# Mutating a minibinder against a Devosia DUF3572 protein

A proline, whose rigid ring offers a small nonpolar surface, sits in the site studied here on a DUF3572 domain-containing protein from an unclassified Devosia. Around it lie leucines and alanines, flanked by polar and charged residues. All structures and effects described here were computed, not measured by experiment.

Target sequence: MALKATLPTLEELADICLNHLAQDPEQLADFMSIAGLSADRLRAAVGTRSFALGLLDYVVQSEALLLAICQSSSLKPETIMRVWAKHNPAG

Starting 70-residue minibinder: SPSNYTDEELDEILDEYEEEFPDIVEDYLRKHRGEGTAEVILVEGLFIVYKKAPEESKRTIMKNILRYIL

Structure prediction before any mutation:
Amino acid sequence: MALKATLPTLEELADICLNHLAQDPEQLADFMSIAGLSADRLRAAVGTRSFALGLLDYVVQSEALLLAICQSSSLKPETIMRVWAKHNPAG
Amino acid sequence: SPSNYTDEELDEILDEYEEEFPDIVEDYLRKHRGEGTAEVILVEGLFIVYKKAPEESKRTIMKNILRYIL
Repeated sequence: MALKATLPTLEELADICLNHLAQDPEQLADFMSIAGLSADRLRAAVGTRSFALGLLDYVVQSEALLLAICQSSSLKPETIMRVWAKHNPAG
Repeated sequence: SPSNYTDEELDEILDEYEEEFPDIVEDYLRKHRGEGTAEVILVEGLFIVYKKAPEESKRTIMKNILRYIL
């Protein structure tokens, strides 16, 4: 459909990914550990650009997680990769 | 460690206690936050996401939290 030709915003993708991780608590725990996030830091970070980029980086580096999110949210992996690349200078 | 409650058992608990669920979690966190364990940090993280989650996702997150505090 035409709506899927438009890239989601960074914030929209971060919310989708975060909601998915909360439905698999071990995955959320792994992300928080790797990102060095306590609960206080998570509360302060949610909604920031830096957090969204870190979350997408975590997702794109895990093929199984990327595919699971794409399947549950009707997104193509290419779409997530394009948003991540658009907002993430070559690194 | 998460409990061994079945999904159906967790639904029964939520059917009885859903209105009280936020207070139950806050009470758990008040009692355990000082421990600094990965499990307590995870429960607090799940609760943060629960509060902003879309309504259709909230019940699954509630059950995930219950597995750790029961």

The binder met the target through its second and third helices. Each round mutated the incumbent, the best design so far, and was judged against it.

## Round 1: E44D/L46R

In the binder's second helix, Glu44 touched target Ala39 and formed a salt bridge with Arg43, near the like-charged Asp40. Binder Leu46 lay against target Ala22, Pro25 and Leu28. Predicted binding with E44D/L46R worsened sharply, and no reliable complex emerged. Placing arginine's charge on a nonpolar patch was a plausible cause, although the mutations were not separated.

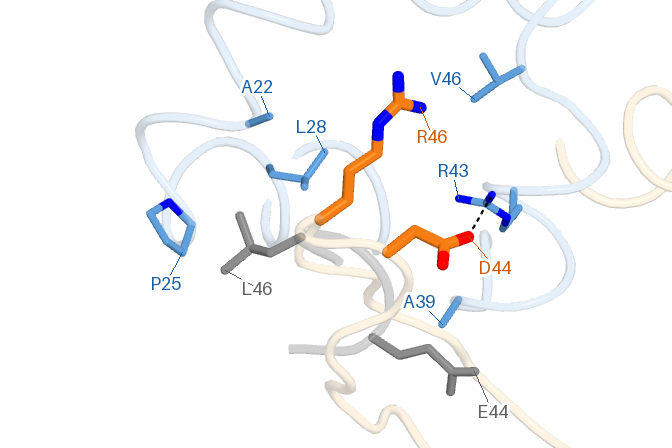
L46R and E44D near target Ala22, Pro25, Leu28, Ala39 and Arg43, with old side chains gray, new ones orange and target residues blue. Dashes in these pictures mark polar contacts in a single prediction; the text goes by what most predictions agree on, which may be fewer bonds.

## Round 2: E44Y/I48Q

Binder Glu44, the partner of target Arg43, was replaced along with Ile48, which rested on target Leu42 and Arg43. The computed binding outlook was strongly negative, with no dependable pose. Losing the acid, making a hydrophobic contact polar, or both could have been responsible.

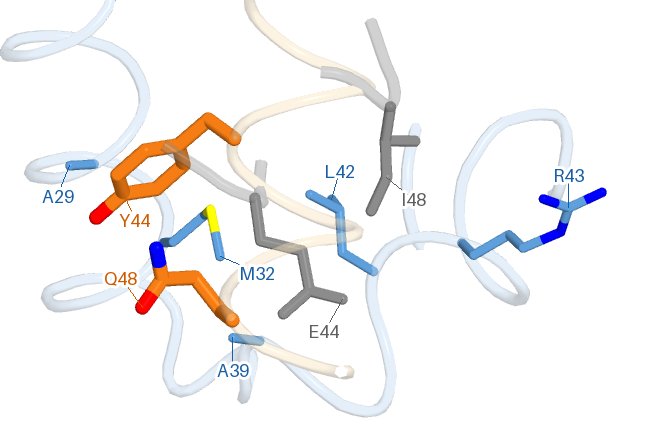
E44Y and I48Q near target Ala39, Leu42 and Arg43.

## Round 3: V49F/K52N

Further along the second helix, Val49 contacted target Leu18 and Ala22, while binder Lys52 paired with target Asp15 and touched Val46. With V49F/K52N installed, the design was predicted to be a far inferior binder. Its placement became uncertain. Phenylalanine may have been too bulky, and asparagine could not preserve the salt bridge.

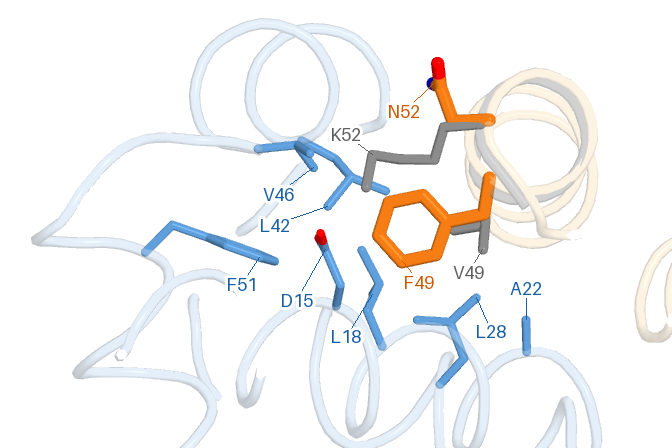
V49F and K52N laid onto the earlier pose, near target Asp15, Leu18, Ala22 and Val46.

## Round 4: I61K

Ile61, in the binder's third helix, sat against target Ala22. Relative to the incumbent, I61K made the modelled interaction much weaker, leaving no trustworthy pose. An alanine methyl group offers nothing to offset a charge, so this position probably needed to stay nonpolar.

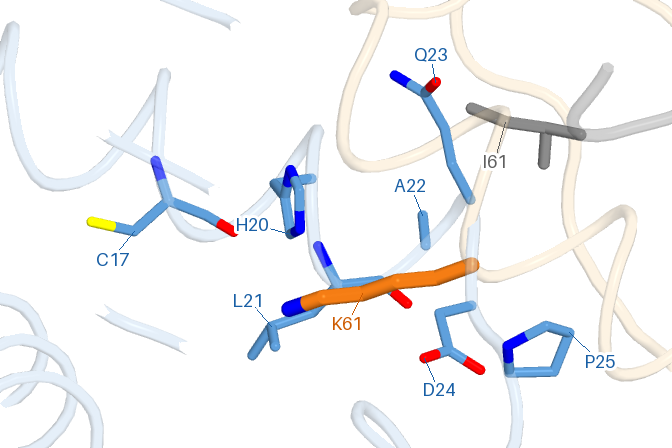
I61K laid onto the earlier pose, near target Leu21, Ala22 and Gln23.

## Round 5: I48F

Binder Ile48, lying on target Leu42 and Arg43, became phenylalanine. The mutation was predicted to disfavor complex formation. The ring kept those neighbors and also reached target Val46, so the contacts did not explain the decline.

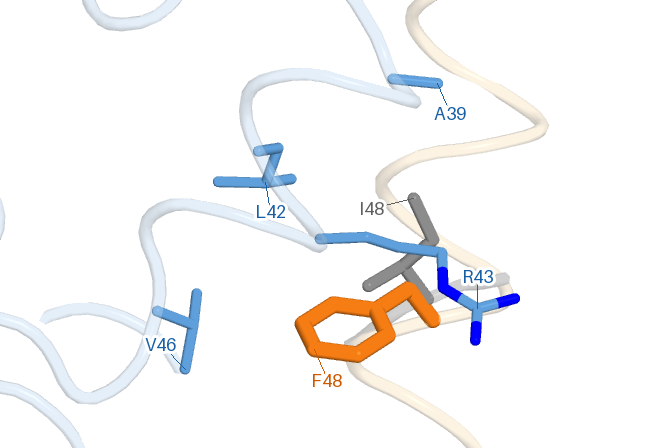
I48F near target Leu42, Arg43 and Val46.

## Round 6: L46Y/P54L

Binder Leu46 covered target Ala22, Pro25 and Leu28, whereas Pro54, in a binder loop, only grazed target Asn19. Predicted binding with L46Y/P54L fell steeply, and no convincing arrangement was found. Tyrosine may have crowded the patch, or the loop may have depended on proline's rigidity.

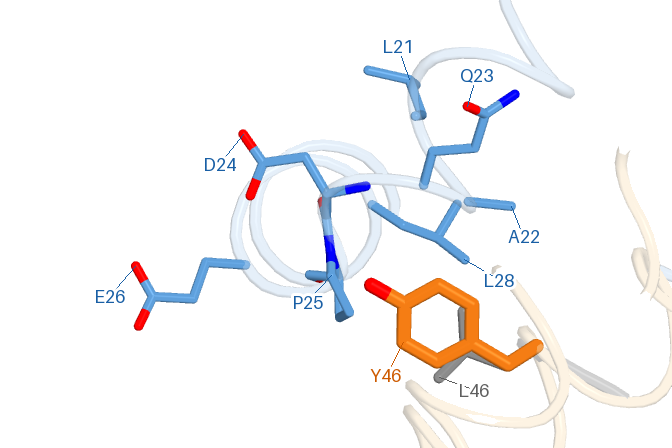
L46Y laid onto the earlier pose, near target Ala22, Pro25 and Leu28.

## Round 7: N64L

Asn64, in the binder's third helix, hydrogen-bonded to the backbone of target Ala22 and Gln23 and touched Pro25. For N64L, the computed outlook was very poor, without a reliable pose. Leucine is similar in size but cannot form side-chain hydrogen bonds, suggesting that filling the space was not enough.

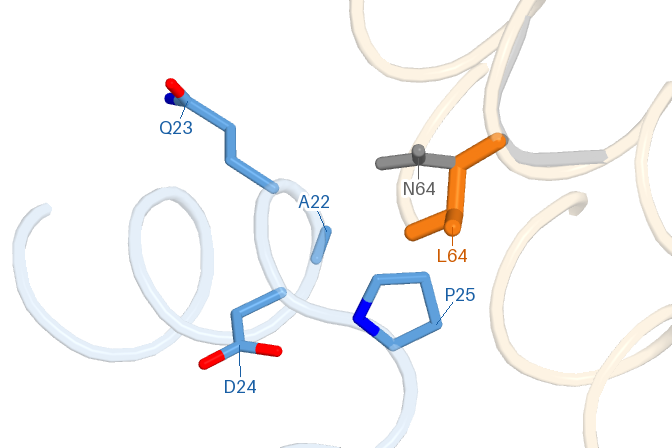
N64L laid onto the earlier pose, near target Ala22, Gln23 and Pro25.

## Round 8: E44Y

This time binder Glu44, which contacted target Ala39 and Arg43, was mutated alone. With tyrosine installed, the design was expected to be a much poorer binder, and it could not be placed with confidence. The lost salt bridge or the added bulk was the likely cause. Since E44Y sufficed for a large loss, round 2 said little about I48Q.

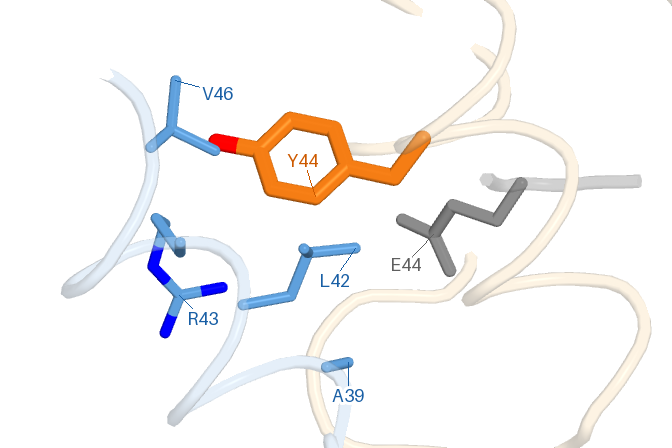
E44Y near target Ala39 and Arg43.

## Round 9: N64D

Binder Asn64, bonded to the target backbone at Ala22 and Gln23, became aspartate. Against the incumbent, N64D made the predicted interaction far weaker, with no credible pose. Aspartate keeps asparagine's shape but adds a charge and cannot donate hydrogen bonds to backbone carbonyls. Together with N64L, this pointed to a need for the amide.

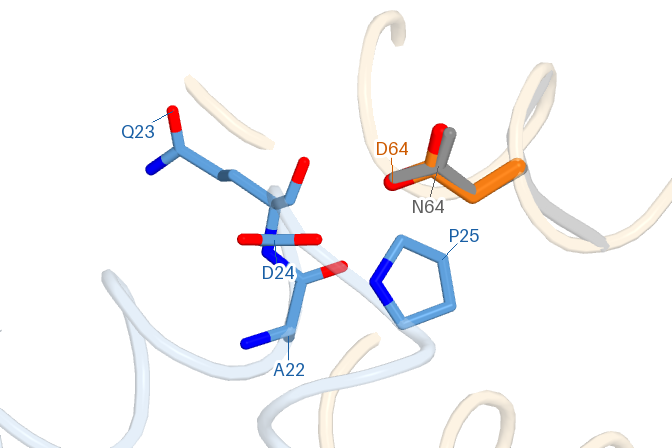
N64D laid onto the earlier pose, near target Ala22, Gln23 and Asp24.

## Round 10: I48D/N64Y

These mutations replaced binder Ile48, on target Leu42 and Arg43, and binder Asn64, on the target backbone beside Pro25. In the model, the pair strongly disfavored complex formation and gave no settled pose. Either could have been responsible: aspartate put a charge by a leucine, and tyrosine swapped a compact amide for a large ring.

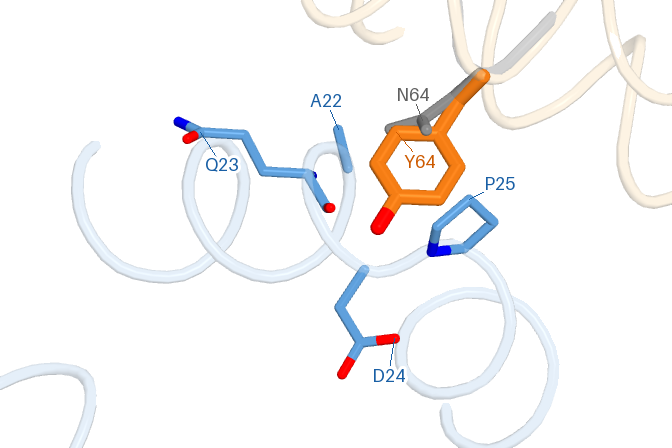
N64Y laid onto the earlier pose, near target Ala22, Gln23 and Pro25.

## Round 11: E44D/V49L

Binder Glu44 bridged to target Arg43 close to Asp40, and binder Val49 touched target Leu18 and Ala22. Predicted binding with E44D/V49L improved, and this design became the incumbent.

Asp44 kept target Ala39 and the Arg43 salt bridge but was no longer near Asp40. Leu49 extended its contacts to target Leu28, and binder Pro54 settled against target Asn19. Reduced repulsion, fuller packing or both may have helped. The tolerance of Asp44 here also cast suspicion on L46R in round 1.

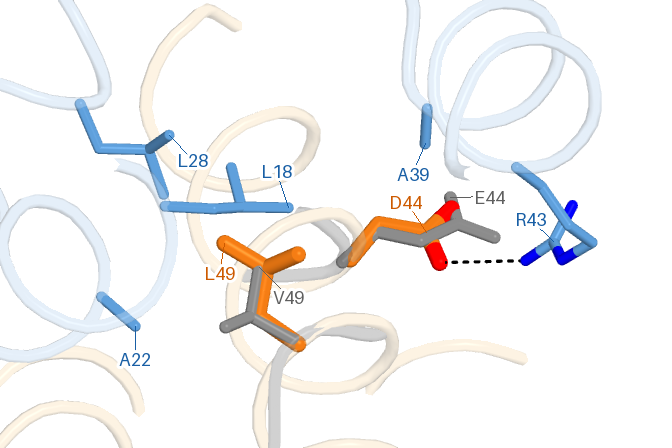
V49L and E44D near target Leu18, Ala22, Leu28, Ala39 and Arg43.

## Round 12: L42F

The binder's own Leu42, in its second helix, nestled against target Pro25, Leu28 and Ala29. The predicted outlook for L42F was strongly unfavorable, and no dependable complex formed. A broad, rigid ring probably fitted this surface less well than leucine did.

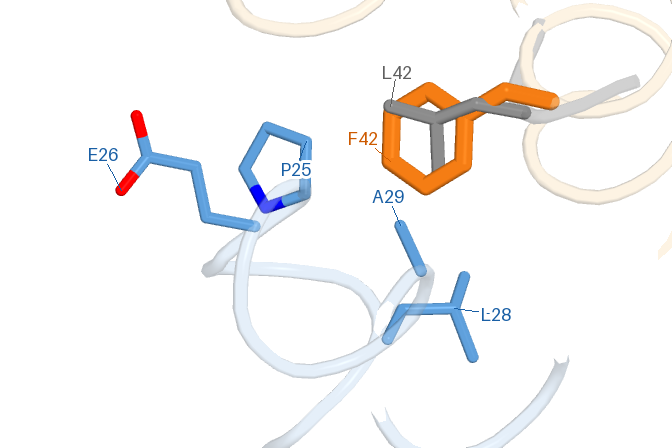
Binder mutation L42F near target Pro25, Leu28 and Ala29.

## Round 13: K52Y

Binder Lys52 formed a salt bridge with target Asp15 and leaned on Val46. With K52Y installed, the design was predicted to be an inferior binder. Tyrosine made no consistent contact with the target, suggesting that lysine's charge and flexible reach both mattered.

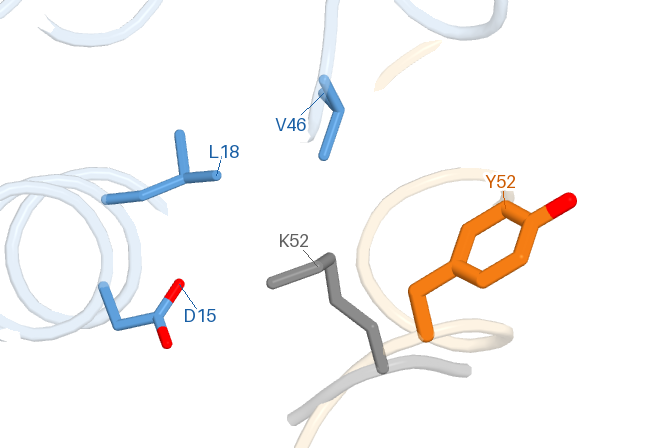
K52Y near target Asp15, Leu18 and Val46.

## Round 14: A53F

Ala53, in the binder loop, just brushed target Asn19. Relative to the incumbent, A53F made the modelled interaction neither clearly stronger nor weaker, and it was not kept. The ring lay on target Asp15, Leu18 and Asn19, and binder Lys52 gained target Leu18. However, binder Leu46 lost target Pro25 and binder Pro54 lost target Asn19, so gains and losses may have cancelled.

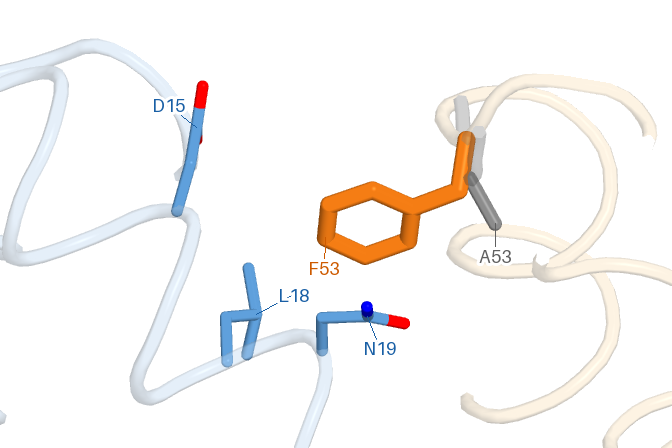
A53F near target Asp15, Leu18 and Asn19.

## Round 15: I48E

In the incumbent, binder Ile48 touched target Ala39 and Arg43. I48E was predicted to disfavor complex formation heavily, and the pose became unreliable. Although an acid might seem to suit the nearby arginine, the position apparently needed a nonpolar surface.

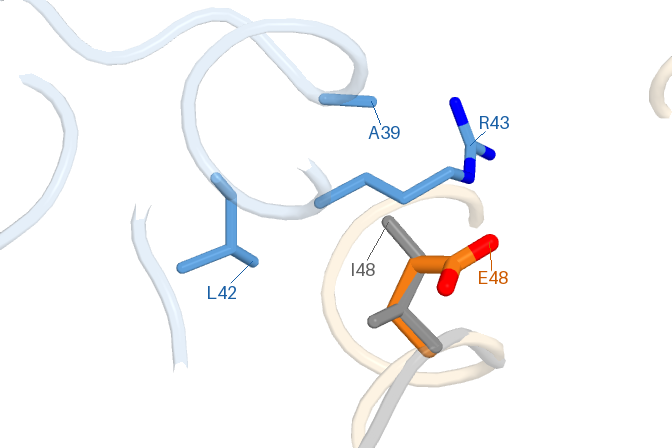
I48E laid onto the earlier pose, near target Ala39, Leu42 and Arg43.

## Round 16: I48F

Binder Ile48, against target Ala39 and Arg43, again became phenylalanine, now alongside E44D/V49L. Predicted binding improved, and the mutation was kept. Phe48 contacted target Leu42, Arg43 and Val46, just as in round 5, where the outcome was the opposite. Isoleucine had lost target Leu42 after round 11, so the ring may have had more to restore. The mutation's value evidently depended on its neighbors.

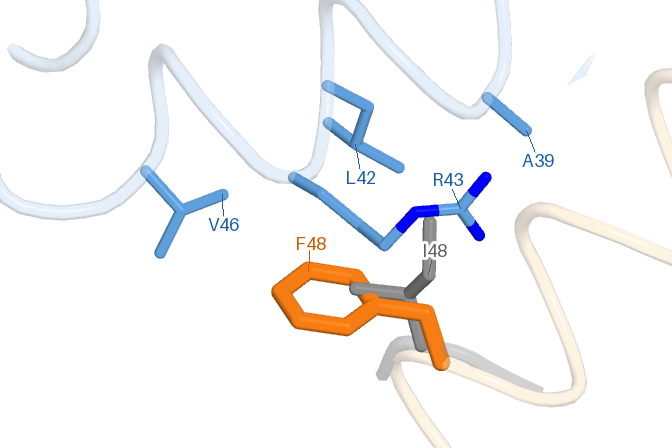
I48F in the E44D/V49L design, near target Leu42, Arg43 and Val46.

## What this target wants from a binder

The best design carried E44D/I48F/V49L. It had a confidently modelled interface and was predicted to bind far better than the starting design.

Final sequence: SPSNYTDEELDEILDEYEEEFPDIVEDYLRKHRGEGTAEVILVDGLFFLYKKAPEESKRTIMKNILRYIL

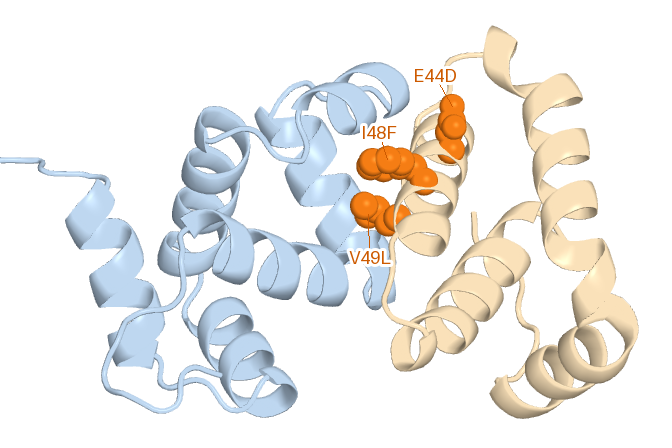
The final complex, with the target pale blue, the binder pale orange and side chains that differ from the start as orange spheres.

The predictions favored a nonpolar center, with binder Leu42, Leu46, Leu49 and Ile61 covering the patch formed by target Leu18, Ala22, Pro25, Leu28 and Ala29. Phenylalanine at binder position 48 suited target Leu42, Arg43 and Val46, but was favored only alongside Asp44 and Leu49.

Around that center, they favored an acid at binder position 44 for target Arg43, lysine at 52 for target Asp15, and asparagine at 64 for the target backbone at Gln23. Binder Ser57, Thr60 and Tyr68 also made contact but were never varied.

The predictions argued against charges at binder positions 48 and 61, a ring at 42, and replacing Asn64 or either salt-bridging charge. Arginine or tyrosine at 46 and phenylalanine at 49 were also suspect, though tested only in pairs of mutations.